An antibody binding this site on a bacterial peptidase A2 domain-containing protein faces a mixed chemical problem. Greasy side chains lie among charged groups and exposed backbone, and any polar atom that gets covered gives up its contact with water.

The target sequence is: MNLYIDKKNHPHIKLTVFLSSKPLIVDCYVDTGFSGGISLPADLHSHFKQDAYTIQDFEIGDGSTFSSDVYKIKVQYGQTSKYLTLIFTPSPDILVGIEFLTGFKFTLDLKNFKIQLE

The starting antibody Fv is: VH: EVQLVQSGAEVKKPGSSVKVSCKASGYSIRYDFISWVRQAPGQGLEWMGEILLYLDLIYYAQKFQGRVTITADESTSTAYMELSSLRSEDTAVYYCARADLLQPLGYYWGQGTLVTVSS VL: NFMLTQPHSVSESPGKTVTISCTRSSGGIINDFVQWYQQRPGSAPTTVIYRGSKRASGVPDRFSGSIDSSSNSASLTISGLKTEDEADYYCQSIDIPTTAQVFGGGTKLTVL

The predicted pose of the binder on its target:
């Protein structure tokens, strides 16, 4: 399933991300409190050989903020492609945020346990 | 220069299994795609599958799903490909190839392992 | 899935230029995911072009790669042909929905 709700009722999306010469299908935690595009675990950062696009402050779901180098990355969901900001964080989770969701109708129904992205 | 050294040639009977190794001496494969590609005599290249240890990702070509198992051992920097229920048409040179997850430099290839399946 | 179609063979004289085509059957060809490999008889393949147009380390600048969106194809161009260029050449790309790698059928280059 490319969209699902996990055991803790968190929404997940499988996205194709273009990090290297080969695309990866990654399971992303959908975090509407994350203002950016996508985040990856920081231990990948030392292997990433692209120059930072800029430095930006980011807000996450608990209201806290941090500064990070920002990169641009292509992602694909179904027939839709987007260029998103990419940051590296200490979290082991891969996050996808508001920048990705903008332009879609995102529905999380925790009464009927349904998730849609249209 | 990273060298990939594969295990030696094998002769197998139909219905058996083969396990080919691919070692990257002195180099961690944790952040590498390790792909397996075969080439039957006089034929082209055919992708079988790949592994990326860092994200616990294993992809198999649909043709080989259920017969191929790809594994890797980070501590020995060695990847493995096992092909079961061998048939004569599985006679081929089997190559491993690596690409760094985050450096777009293309693939580096092992020397190949000939697997001959005959009665 | 899609197929990558290459001519079975091409030939040209030393010093001349040859172009090997690689046509994708469905879906758009994507420059960043096109690779070209050279394989001499009895040897493992080696990468000559990655990400559509970038030369691998040690590859002469007479090797070049390009893409043509209108014909949905990639091309490997070798100028100033030398007898040492005689080999099989394979294009490769990726089926994005499945992440499967797809190889072209290969092109035997003969330098006469």
């Amino acid at each position: 399933m490319n969209l699902y709700i996990d055991k803790k009722n968190h929404p997940h999306i499988k996205l194709t991300v273009f990090l290297s010469s080969k695309p990866l299908i990654v399971d992303c935690y959908v975090d509407t409190g994350f203002s950016g595009g996508i985040s990856l675990p920081a231990d990948l950062h030392s292997h990433f050989k692209q120059d930072a696009y800029t430095i930006q402050d980011f807000e996450i779901g608990d209201g806290s903020t941090f500064s990070s180098d920002v990169y641009k990355i292509k992602v694909q969901y179904g027939q839709t492609s987007k260029y998103l900001t990419l940051i590296f964080t200490p979290s082991p989770d891969i996050l996808v945020g508001i920048e990705f969701l903008t332009g879609f109708k995102f529905t999380l129904d925790l009464k009927n346990f349904k998730i849609q992205l249209e | 220069e990273v060298q990939l050294v594969q295990s030696g040639a094998e002769v197998k009977k139909p219905g058996s299994s083969v396990k080919v190794s691919c070692k990257a001496s002195g180099y961690s494969i944790r952040y590498d795609f390790i792909s397996w590609v075969r080439q039957a005599p006089g034929q082209g290249l055919e992708w079988m599958g790949e592994i990326l240890l860092y994200l616990d990702l294993i992809y198999y070509a649909q043709k080989f799903q259920g017969r191929v198992t790809i594994t890797a051992d980070e501590s020995t920097s060695t990847a493995y490909m096992e092909l079961s229920s061998l048939r004569s048409e599985d006679t081929a040179v089997y190559y491993c190839a690596r690409a760094d997850l985050l450096q777009p430099l293309g693939y580096y290839w092992g020397q190949g392992t000939l697997v001959t399946v005959s009665s | 899935n899609f197929m990558l179609t290459q001519p079975h063979s091409v030939s040209e004289s030393p010093g001349k230029t040859v172009t090997i085509s690689c046509t994708r059957s469905s879906g758009g060809i994507i420059n960043d995911f096109v690779q070209w490999y050279q394989q001499r008889p009895g040897s493992a393949p080696t990468t000559v072009i990655y990400r559509g147009s970038k030369r691998a380390s040690g590859v002469p600048d007479r090797f070049s790669g390009s893409i043509d969106s209108s014909s949905n194809s990639a091309s490997l161009t070798i100028s100033g042909l030398k007898t040492e260029d005689e080999a099989d050449y394979y294009c490769q790309s990726i089926d994005i929905p499945t992440t499967a790698q797809v190889f072209g059928g290969g092109t035997k280059l003969t330098v006469l």

Residues are numbered sequentially along each chain, not by an antibody scheme. All structures and binding outcomes here are computed, and none has been measured. Each mutant is built on and compared with the template, the best design so far.

The first mutant carries heavy-chain F33W, enlarging a ring that rests against target K22 and L24. The prediction is that it leaves binding about unchanged. Tryptophan touches the same pair, while heavy-chain Y59 loses a hydrogen bond to the target backbone. The extra bulk seems to offer little, and the template stays.

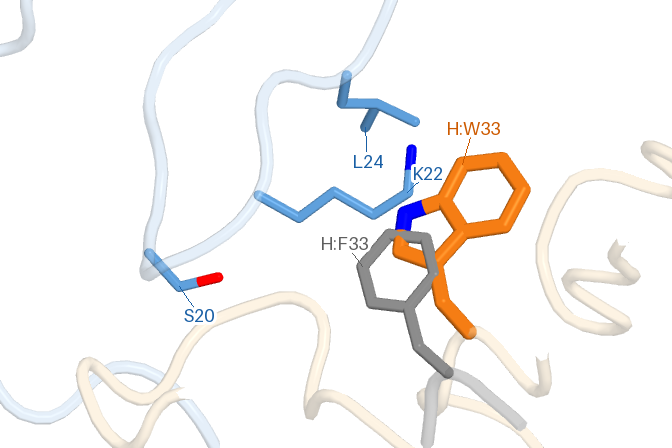
Heavy-chain F33W is shown with the old side chain in gray, the new one in orange, and target S20, K22 and L24 in blue. Here and below, any dashes link polar atoms that lie close in one sampled model; the description keeps to bonds found in a majority of the models.

Next come heavy-chain L52Y and L101H together. L52 only grazes target L24, whereas L101 packs against it and hydrogen-bonds through its backbone to target S20. The predicted affinity of this mutant, set against the template, comes out behind. No reliable pose emerges, and the effects of the two mutations cannot be separated.

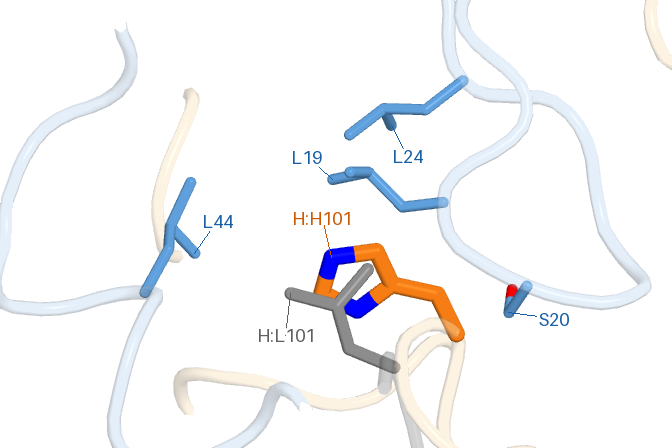
Heavy-chain L101H is shown with target L19, S20, L24 and L44.

Heavy-chain Y31E and Y54F alter two tyrosines facing a target helix. Y31 contacts target L44 and H47, while Y54 touches D43 and L44 and hydrogen-bonds to D43. If both are introduced, the computed verdict is impaired binding. The pose is uncertain, but an added negative charge near target D43, a deleted hydrogen-bond donor, or both could be responsible.

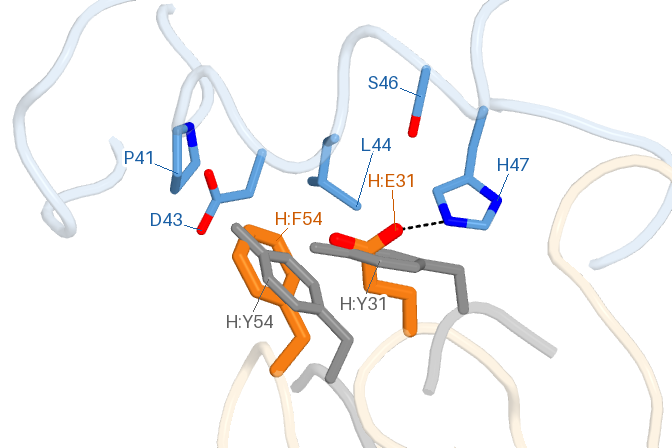
Heavy-chain Y31E and Y54F appear with target residues including D43, L44 and H47.

Heavy-chain Y31F removes just the hydroxyl from the ring lying against target L44 and H47. Should the antibody carry it, affinity is expected to hold steady. Phenylalanine keeps both contacts and adds target D43, though light-chain T99 loses a hydrogen bond. The hydroxyl appears dispensable, but the template is not replaced.

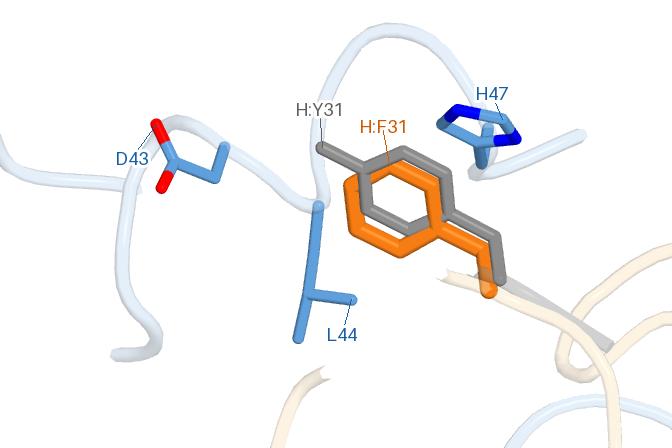
Heavy-chain Y31F is drawn beside target D43, L44 and H47.

Heavy-chain L101E and L102Y change neighbouring leucines in CDR-H3. L101 meets target S20 and L24, and L102 sits among target L19, L44, H47 and F48. For this pair, predicted binding is lower. The new contacts cannot be placed with confidence. A charge or a larger, more polar ring could each disturb this mostly hydrophobic patch.

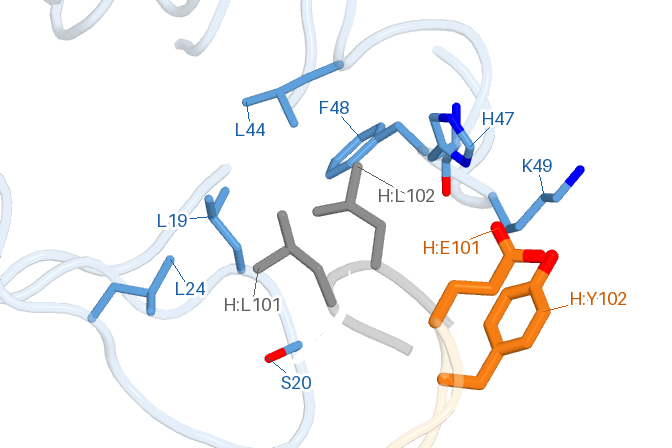
Heavy-chain L101E and L102Y are laid onto the template's pose, near target L19, L24, L44, H47 and F48.

Heavy-chain E50R reverses the charge of a residue that forms a salt bridge with target K22. The prediction is that it weakens binding. Although no dependable pose is available, the likely cause is that attraction to the lysine becomes repulsion.

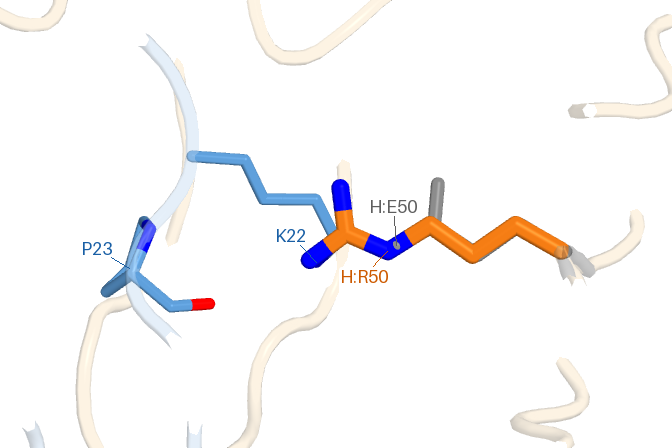
Heavy-chain E50R is overlaid on the template's pose, with target K22 and P23.

Heavy-chain L101K changes only the leucine that touches target L24 and bonds to S20. Its modelled affinity comes out behind the template's, with no trustworthy pose. Histidine, glutamate and lysine here have all accompanied predicted losses, suggesting a need for a nonpolar side chain, though only lysine is tested alone.

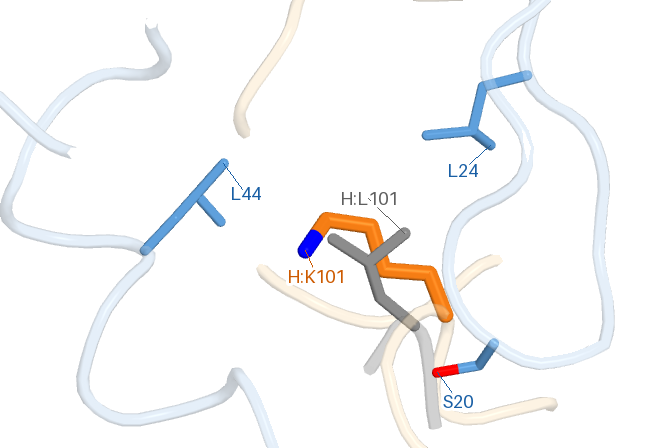
Heavy-chain L101K is shown with target S20, L24 and L44.

The next mutant pairs heavy-chain A99L with light-chain F33Y. The alanine has no consistent target contact, while the phenylalanine lies against target F18, S21, K22 and P23. If both are introduced, the computed verdict is improvement, and this becomes the template. The tyrosine hydrogen-bonds to the backbone of target L19, and heavy-chain P104 gains contact with target S21, although a few other contacts disappear. The new bond is a plausible cause, but the leucine, still without steady target contact, might help by shaping CDR-H3.

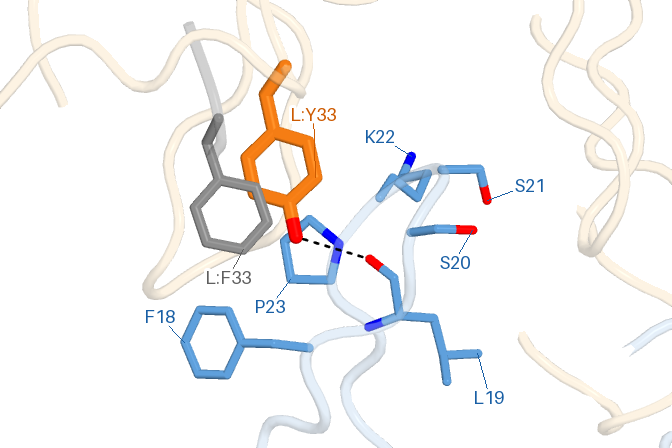
Light-chain F33Y is drawn with the target stretch from F18 to P23.

Heavy-chain D100H replaces an aspartate that makes no lasting contact with the target. Should the antibody carry it, affinity is predicted to rise, so it joins the template. Histidine packs against and hydrogen-bonds to target H47, and its backbone bonds to target S21. Nearby, heavy-chain L102 gains contacts with target L19 and F48. Exchanging a charge for a largely neutral ring may help the loop settle onto this surface.

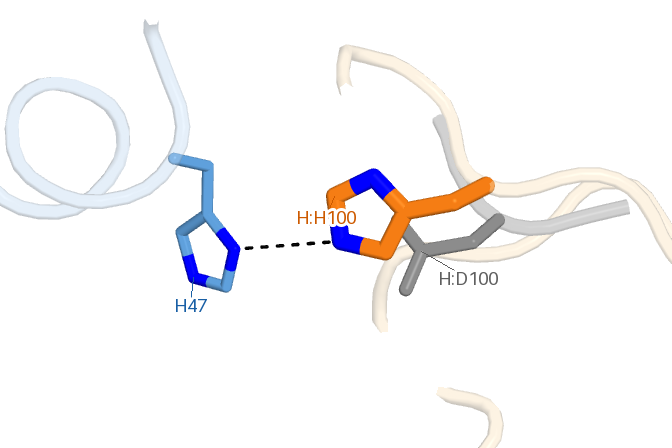
Heavy-chain D100H appears beside target H47.

Heavy-chain H100Y now swaps that histidine, with its bonds to target S21 and H47, for a larger ring. For this mutation, predicted binding is steady, and histidine stays. Tyrosine merely brushes target H47, while light-chain R51 picks up contacts with target S20 and S21. Either such shifts compensate, or having a ring in place of aspartate matters more than histidine's particular hydrogen bonds.

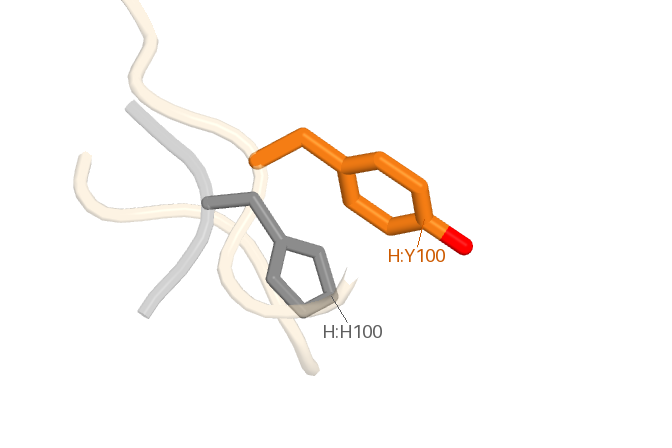
Heavy-chain H100Y is shown with the template laid onto the mutant's pose.

Light-chain R51T shortens an arginine that only skims target S20. The expectation is that it leaves binding unchanged. Threonine touches target S21, and heavy-chain L101 gains a hydrogen bond to target S20 but loses contact with L44. These exchanges seem to balance, and the template keeps arginine.

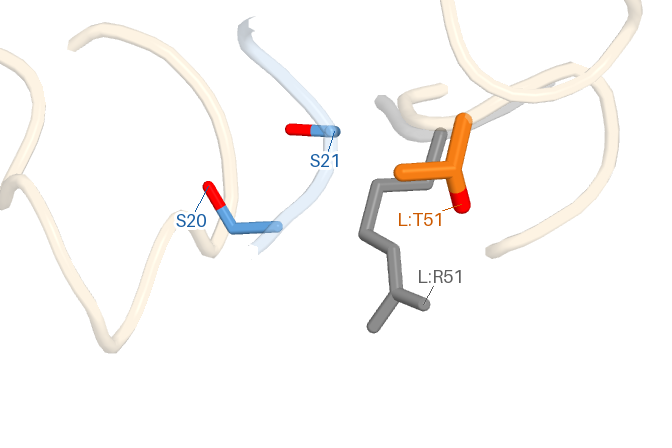
Light-chain R51T is drawn with target S20 and S21.

Light-chain T99Q lengthens a CDR-L3 residue resting on target L24 and I25. Its predicted affinity comes out far ahead, making it the new template. Glutamine keeps both contacts and hydrogen-bonds to the backbone of target P23 and I25, while light-chain Y33 and R51 also gain bonds to the target backbone. An amide can both donate and accept hydrogen bonds, and its longer reach probably lets it pair with the edge of this strand.

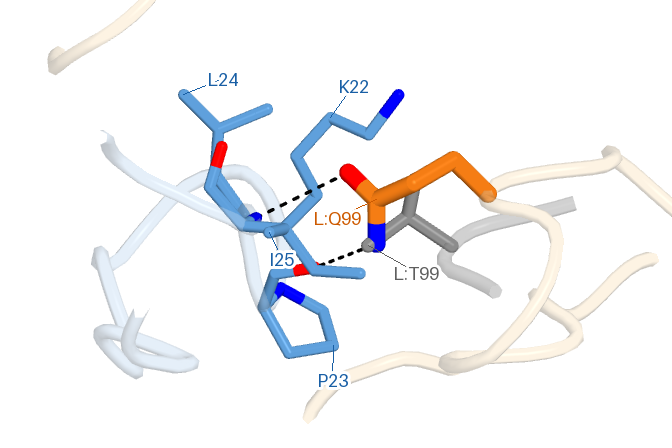
Light-chain T99Q is shown with target K22, P23, L24 and I25.

Heavy-chain L102H replaces the leucine nestled against target L44, H47 and F48, whose own backbone bonds to target S20. If it is introduced, the computed verdict is severe impairment, so leucine stays. Histidine retains only the contact with target F48. Hydrogen bonds elsewhere to target F18, D43 and H47 vanish, and a new salt bridge from heavy-chain R30 to target D43 does not make up the loss. A polar ring probably fits this hydrophobic cluster poorly, consistent with the earlier mutant containing L102Y.

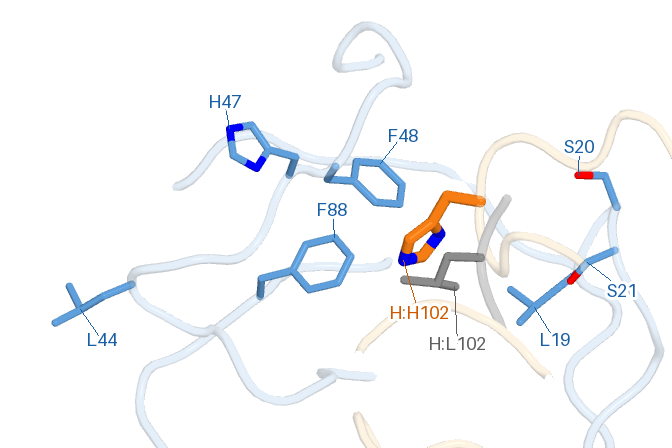
Heavy-chain L102H appears among target residues including L19, L44, H47 and F48.

Heavy-chain L55I is combined with light-chain Q101D. The leucine lightly touches target L24 and I94, and the glutamine grazes target K22. Should the antibody carry both, predicted affinity holds steady, so neither is kept. Isoleucine packs against target L24, and aspartate forms a salt bridge with target K22. That lysine already pairs with heavy-chain E50 in the template, so a second acid may barely repay the cost of shedding its water.

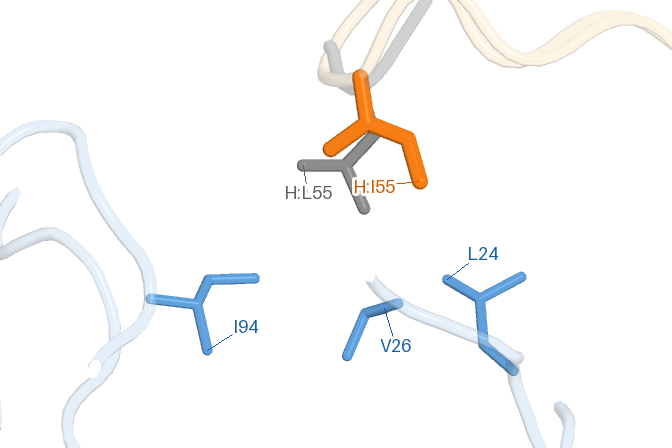
Heavy-chain L55I is drawn with target L24, V26 and I94.

The best design overall carries heavy-chain A99L and D100H with light-chain F33Y and T99Q. It is predicted to bind far better than the start, with a confidently modelled interface.

Its sequence is: VH: EVQLVQSGAEVKKPGSSVKVSCKASGYSIRYDFISWVRQAPGQGLEWMGEILLYLDLIYYAQKFQGRVTITADESTSTAYMELSSLRSEDTAVYYCARLHLLQPLGYYWGQGTLVTVSS VL: NFMLTQPHSVSESPGKTVTISCTRSSGGIINDYVQWYQQRPGSAPTTVIYRGSKRASGVPDRFSGSIDSSSNSASLTISGLKTEDEADYYCQSIDIPTQAQVFGGGTKLTVL

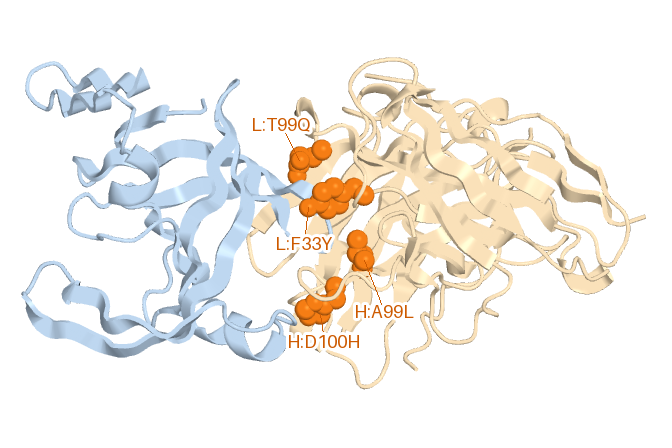
The final complex is shown with the target in pale blue, the antibody in pale orange, and side chains that differ from the start as orange spheres.

For this target, the predictions favor a hydrophobic centre bordered by hydrogen bonds to exposed backbone. Keep leucines at heavy-chain 101 and 102 to cover target L19, L44 and F48, and an acid at heavy-chain 50 for target K22. Glutamine at light-chain 99, reaching the backbone of target P23 and I25, gives the largest predicted gain. Tyrosine at light-chain 33 likewise bonds to the backbone of target F18 and L19, though it is tested only alongside heavy-chain A99L. Near the target helix, the predictions favor histidine or tyrosine over aspartate at heavy-chain 100, and tentatively a ring at heavy-chain 31 and tyrosine at 54.

Avoid polar or charged replacements for the two central leucines, and a positive charge at heavy-chain 50. Extra bulk at heavy-chain 33 brings no predicted benefit, and neither does the mutant with a second salt bridge to target K22.